# Designing a nanobody against a bacterial secondary thiamine-phosphate synthase enzyme

Target enzyme: MHETIYVDTPKGDSLTLITEQVQEVVRDNGIQSGICFLIVPHTTAAITINSYLDPETAQDIVNDVRRLVPTRTDFHHIFDTPADAAGHIKASLIGNNETVLIEEGNLVLGDSQGLFFYDFDGPRRRKVLVKIVKG

Starting nanobody (VHH): EVQLVESGGGLVQAGGSLRLSCAASGSIGKYVVMGWYRQAPGKQRVVVASIYRRGRITYSNSVKGRFTISRDNAKNTVYLQMNSLKPEDTAVYYCWLVTETVEYYWGQGTQVTVSS

Predicted structure:
């Protein structure tokens, strides 16, 4: 059984800080120890762990990932838009899952670390699946 | 638009205490992180403490055990209780807030001066 978090994303490429939403799942289910699996069931979105404390880091991530995979019209993907084609590639590069330990009822993250939902084809109402294995 | 207003700074003797407060106005959303940064003369702005809406807290090593961050969600206000103050704590203290969409907001800063 899993829980679902919903994320309403703005237009374009964006990061959304979801650490507290995931921590709420852990707390509301009374989990003290275990492993938290986070799964993004979308082909144009991803999840990552990075700094929430450094104002420029999120901007640098979005800008530099966009530079690595710019929106182009020469993609072979023709079902939707060029932005959608670039989004599939970026989602594959970043990845669609994360794993976080749970100890004493808390996600185990470094002081500067936050969990970020990363959308490449916004605006969207997106999902994150949260699966906890007690242990 | 979000505005942050700090208060509580001032001059204090080493070993003394101060309590900073910071009120946020405007629509700040549900899942915001609030906290404090400080900037000593000639140095970079560095994190002091952060607090999530439901109480997850982080402190820098230099203040752990001496400073306490707390938050009143009904008033959208964050507090920093600073005990056992040292001259090295002398800095401009900035309230900050980051939204779930990773938008950062800063207060104007409040001066804390700790004399020996």
């Amino acid at each position: 059984m899993h829980e679902t978090i919903y994320v309403d994303t703005p237009k374009g490429d964006s990061l959304t800080l979801i650490t507290e939403q995931v921590q709420e799942v852990v707390r509301d289910n009374g989990i003290q120890s275990g492993i938290c699996f986070l799964i993004v069931p979308h082909t144009t979105a991803a999840i990552t762990i990075n700094s929430y404390l450094d104002p420029e880091t999120a901007q640098d991530i979005v800008n530099d990932v966009r530079r690595l995979v710019p929106t182009r019209t020469d993609f072979h993907h023709i079902f939707d838009t060029p932005a959608d084609a670039a989004g599939h590639i970026k989602a594959s590069l970043i990845g669609n899952n994360e794993t976080v330990l749970i100890e004493e009822g808390n996600l185990v993250l470094g002081d500067s670390q936050g969990l970020f939902f990363y959308d490449f084809d916004g605006p969207r109402r997106r999902k994150v699946l949260v699966k906890i294995v007690k242990g | 638009e979000v505005q942050l207003v700090e208060s509580g700074g001032g001059l204090v003797q080493a070993g003394g205490s101060l309590r900073l407060s910071c009120a946020a106005s405007g629509s700040i959303g549900k899942y915001v992180v609030m906290g404090w940064y400080r900037q000593a003369p000639g140095k970079q702005r560095v994190v002091v403490a952060s607090i999530y809406r439901r109480g997850r807290i982080t402190y820098s090593n230099s203040v752990k055990g001496r400073f306490t961050i707390s938050r009143d969600n009904a008033k959208n206000t964050v507090y920093l209780q600073m005990n056992s103050l040292k001259p090295e704590d002398t800095a401009v203290y900035y309230c900050w807030l980051v939204t779930e969409t990773v938008e950062y907001y800063w207060g104007q800063g409040t001066q804390v001066t700790v004399s020996s």

The site included a target helix bearing Glu20, Glu24 and Arg27, a strand around Leu17, and loops around Tyr52 and Leu107. The binder's CDR1 and CDR2 loops faced the helix, while CDR3 met the strand and, with the framework, the target's Tyr52 loop. Numbering is sequential along each chain, not by an antibody scheme, and both chains started with a Tyr52. All structures and outcomes here were computed, and none was measured. Each variant was made from, and compared with, the best design so far, called the reference.

## The helix and its neighbours

Given Y31N, the variant was expected to bind less well than the reference. In CDR1, Tyr31 had rested against target Glu20, Gln21 and Glu24 and hydrogen-bonded to Glu24. Asparagine only grazed Glu20 and Gln21, probably for lack of reach, and binder Arg53 lost its backbone hydrogen bond to Glu20.

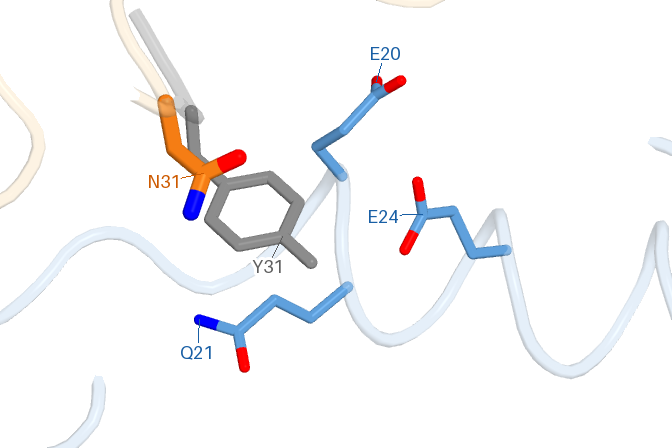
Y31N beside target Glu20, Gln21 and Glu24, with the old side chain gray, the new one orange and target residues blue. These views use one predicted model apiece and draw its polar contacts as dashes; some don't hold up in repeat predictions, and the text doesn't count them.

Following E100A in CDR3, the complex showed essentially unchanged predicted binding. Glu100 had held target Leu17 through a hydrogen bond between backbones, which alanine made too, so the acidic side chain seemed dispensable. The reference stayed as it was.

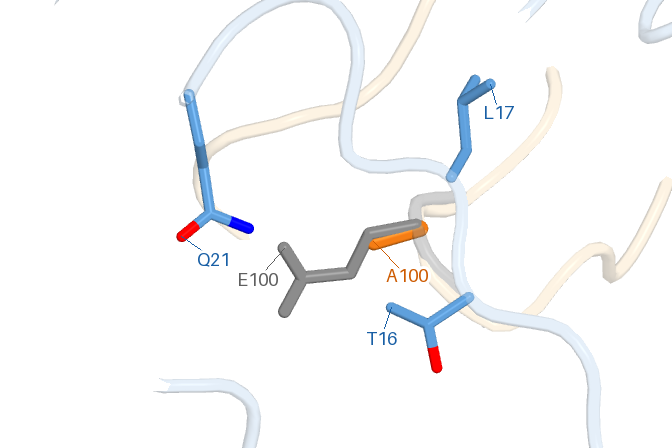
E100A beside target Thr16, Leu17 and Gln21.

Modelled binding after Y31A and R56N together was greatly reduced. Ala31 made no lasting contact with the helix. In CDR2, Arg56 had hydrogen-bonded to the backbone of target Leu107, whereas Asn56 lay against Gln23 and bonded to Arg27. This variant alone could not divide the cost between the mutations.

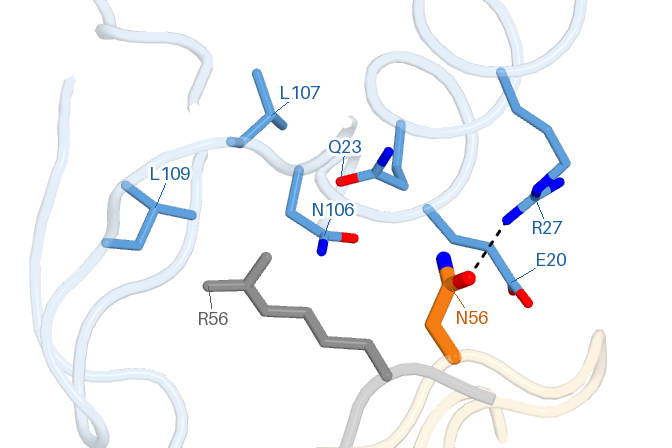
R56N among target residues including Gln23, Arg27 and Leu107.

Checked in silico, R56V looked like a downgrade. Valine's side chain cannot donate a hydrogen bond to target Leu107, and it merely brushed Gln23. Binder Tyr31 also lost much of its hold on the helix. Gains elsewhere, including a salt bridge from binder Arg53 to target Glu20, apparently did not compensate.

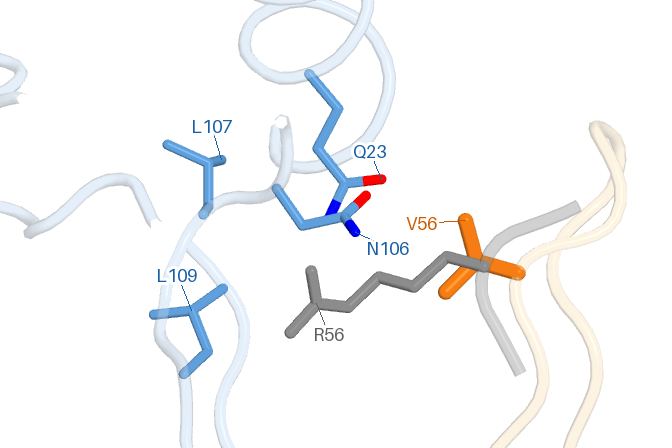
R56V beside target Gln23, Asn106, Leu107 and Leu109.

With R53V in CDR2, the variant was expected to fall short of the reference. Arg53 had formed a salt bridge with target Glu24 and a backbone hydrogen bond to Glu20, while valine simply leaned on Glu20. A positive charge probably suited this acidic face better.

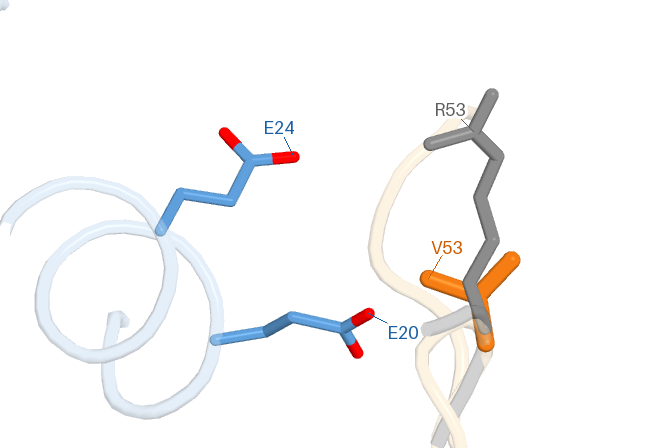
R53V beside target Glu20 and Glu24.

Following Y31P, the complex showed impaired binding in the model. Proline kept none of tyrosine's steady contacts with the helix. It also restricts the backbone, although the lost contacts may have been explanation enough.

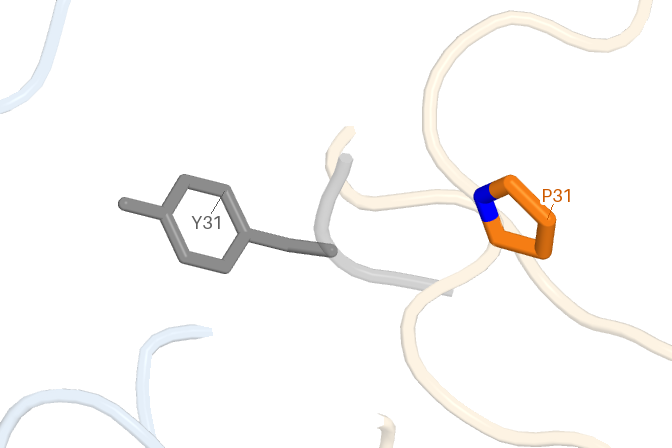
Y31P, with the old binder laid onto the new pose and no target residue near enough to draw.

Predicted binding after Y52D and V98R fell sharply. Binder Tyr52 in CDR2 had sat against target Thr19 and Glu20, and Val98 in CDR3 had lightly touched target Leu17 and Tyr52. The variant could not be placed reliably, so no new contacts explained the result. Repulsion between Asp52 and target Glu20 was plausible, as was crowding by Arg98.

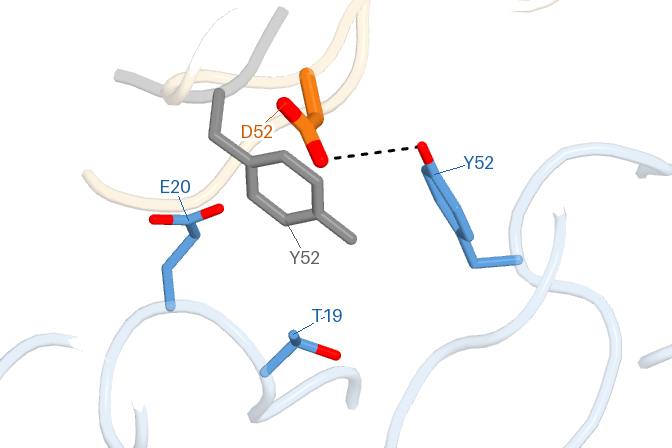
Y52D with target Thr19, Glu20 and Tyr52.

In silico, T58G looked like a step backward. Thr58 in CDR2 had rested on target Asp111, and glycine, lacking a side chain, gave up that contact. Binder Tyr31 again lost much of its grip, suggesting that the effect spread beyond the mutated position.

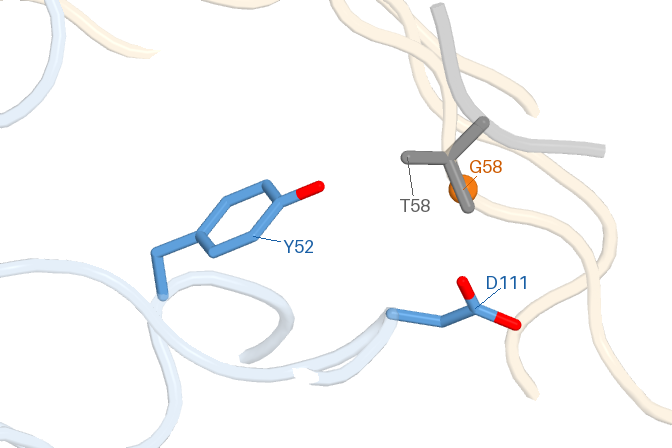
T58G beside target Tyr52 and Asp111.

Given Y31A alone, binding was expected to be weaker than the reference's. Alanine lost the helix contacts, though binder Val32 now met target Leu17 and Val33 met target Tyr52. The drop was smaller than for the earlier double mutant, implying that R56N had added a cost there.

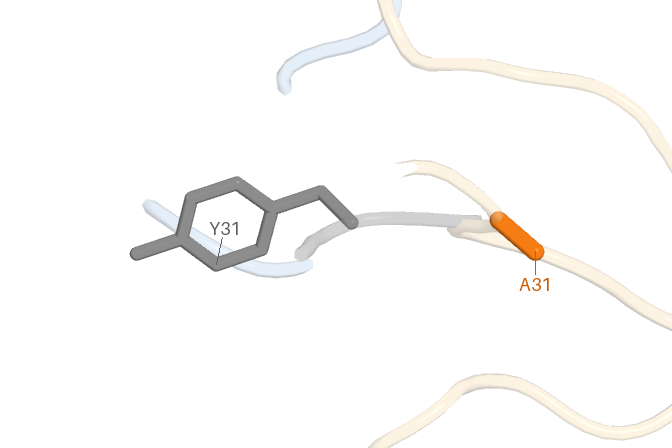
Y31A, with the old binder superimposed on the new pose and no target residue close enough to show.

Following T99S in CDR3, computed binding stayed about level. Thr99 had only skimmed target Leu17 and serine made no steady contact, so there was presumably little to lose. The mutation was not kept.

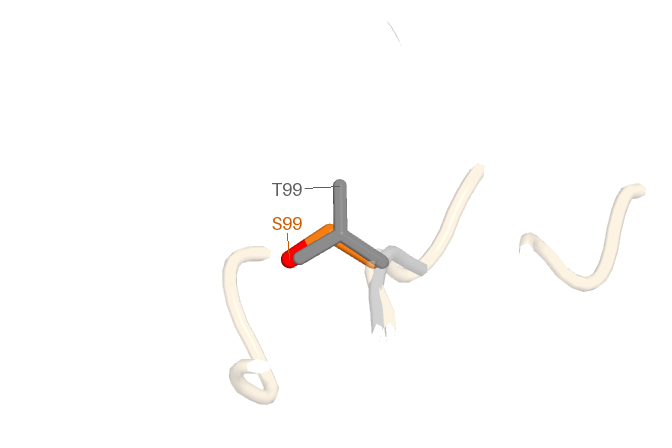
T99S, with no target residue near enough to draw.

Binding after R56Q was predicted to decline. Glutamine can donate hydrogen bonds, yet it only grazed target Gln23 and Leu107, and binder Tyr31 again lost helix contacts. Asparagine, valine and glutamine had all missed the bond to the Leu107 backbone, suggesting that it took arginine's long reach and terminal donor group.

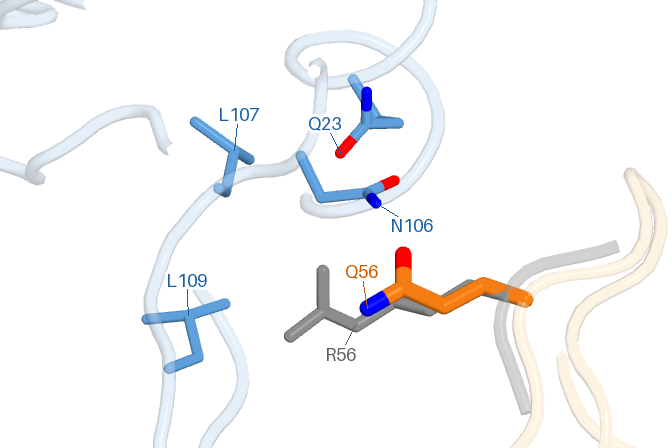
R56Q beside target Gln23, Asn106, Leu107 and Leu109.

## The target loop from Tyr52 to Pro55

Checked computationally, Y104W in CDR3 looked like an upgrade and became the reference. Tyr104 had hydrogen-bonded to the backbone of target Tyr52 and lain against that residue and Pro55. Tryptophan gave up the bond and spread across Leu53, Asp54 and Pro55. Target Tyr52 lost contact with binder Trp96 but gained binder Val33 and Tyr52. The larger ring's coverage of the loop probably outweighed the lost bond.

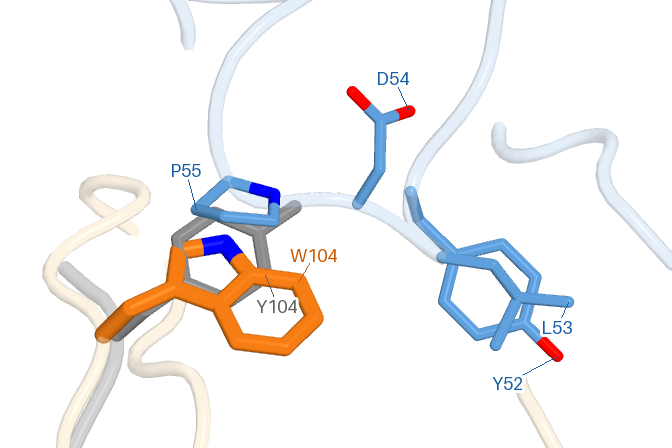
Y104W beside target Tyr52, Leu53, Asp54 and Pro55.

## The helix and the Leu17 strand

Given Y31R, the variant was expected to roughly equal the new reference, which kept Tyr31. Arginine preserved the packing against target Glu20 and Gln21 and replaced the hydrogen bond to Glu24 with a salt bridge. Unlike asparagine, proline and alanine, it shared tyrosine's combination of length and a polar tip, which seemed to matter more than the ring.

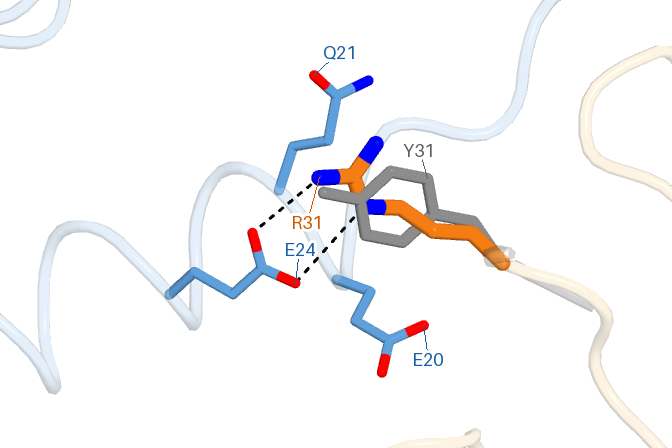
Y31R beside target Glu20, Gln21 and Glu24.

Following Y52W and E100Q, the complex showed improved predicted binding, and both mutations were carried forward. Trp52 kept tyrosine's contacts with target Thr19, Glu20 and Tyr52 and also reached Leu17. Gln100 retained its contact with target Thr16 and its backbone pairing with Leu17, adding packing against Leu17 and hydrogen bonds to that backbone and Gln21. A broader ring and an amide able to donate hydrogen bonds could each have helped, but neither was tested alone.

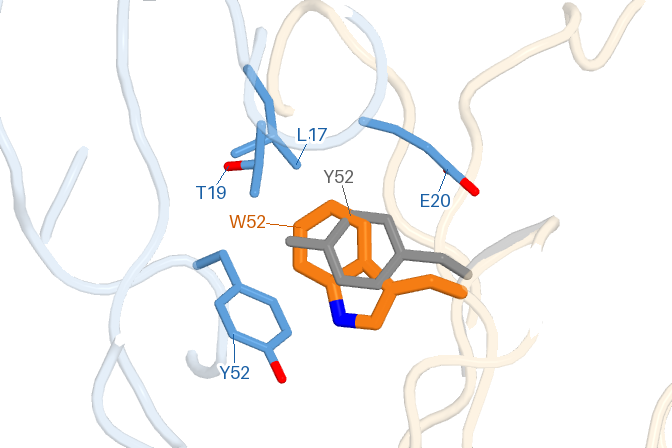
Y52W beside target Leu17, Thr19, Glu20 and Tyr52.

Modelled binding after R54L in CDR2 improved, making this variant the reference. Arg54 had sat near target Arg27, a like charge, and by this stage no longer made its original salt bridge to Glu24. Leucine kept the packing and backbone bond to Glu20, lay against Gln23 and gained a backbone hydrogen bond to Arg27. Relief of repulsion probably contributed, although binder Gln100 lost its packing against the strand.

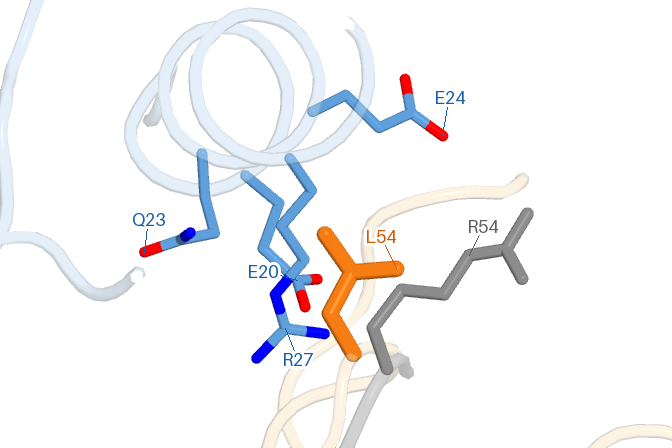
R54L beside target Glu20, Gln23, Glu24 and Arg27.

Checked in silico, W52D with Y59G looked like a severe downgrade. Asp52 kept only Glu20 among tryptophan's target partners, placing like charges together, and Gly59 lost tyrosine's faint contact with target Asp111. Binder Val47 also lost its packing against target Leu53, and Ser50 its bond to target Tyr52. Both variants containing Asp52 had fared very poorly, which cast suspicion on it, but each carried another mutation.

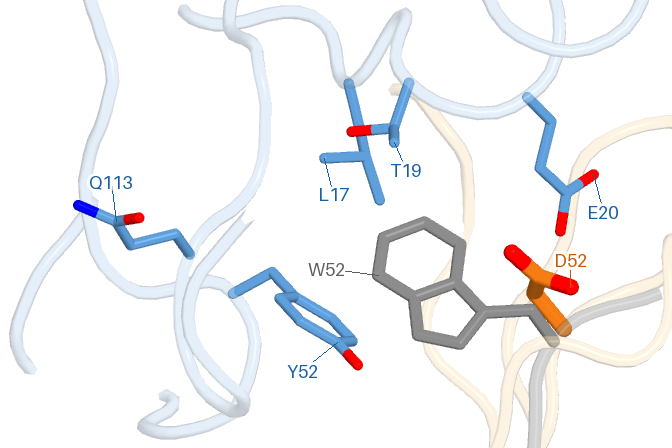
W52D among target residues including Leu17, Glu20 and Tyr52.

With T101I in CDR3, the variant was expected to bind about as well as the reference and was not kept. Threonine had brushed target Leu15, whereas isoleucine settled against Pro10. The contacts did not explain why this brought no gain.

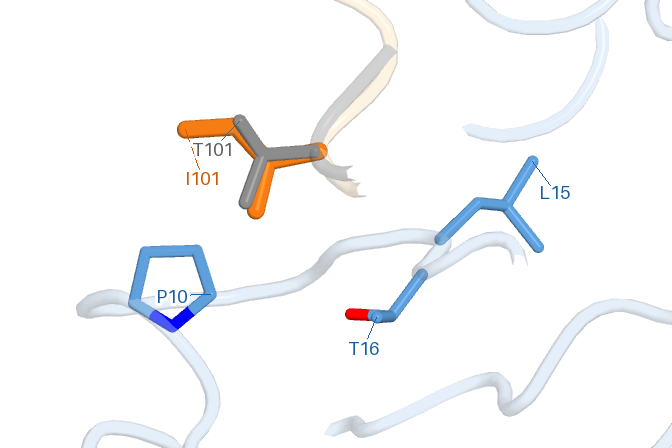
T101I beside target Pro10, Leu15 and Thr16.

## The whole interface

The best design combined Y52W, R54L, E100Q and Y104W. It was predicted to bind far better than the starting nanobody, with a confidently modelled interface.

Final nanobody: EVQLVESGGGLVQAGGSLRLSCAASGSIGKYVVMGWYRQAPGKQRVVVASIWRLGRITYSNSVKGRFTISRDNAKNTVYLQMNSLKPEDTAVYYCWLVTQTVEWYWGQGTQVTVSS

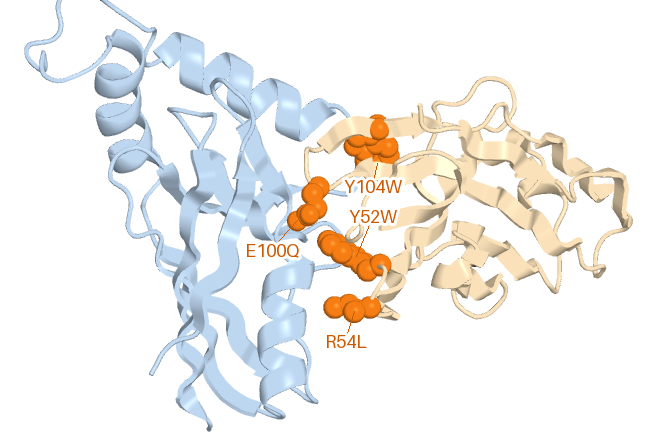
The final complex, with the target pale blue, the binder pale orange and side chains that differ from the start as orange spheres.

Against the target's acidic helix face, the predictions favored long side chains that donate hydrogen bonds: tyrosine or arginine at binder position 31 and arginine at 53. Near target Arg27, they preferred uncharged leucine to arginine at 54. They also favored keeping binder Arg56 for the target's Leu107 backbone and Thr58 for its Asp111.

Broad packing was favored too, with binder Trp104 across the target's Leu53 to Pro55 and, as a pair, Trp52 and Gln100 around target Leu17. The mutations tried at binder positions 99 and 101 made little difference. The predictions argued against short side chains at 31, replacing Arg56, valine at 53, glycine at 58 and, less certainly, an acid at 52 beside target Glu20.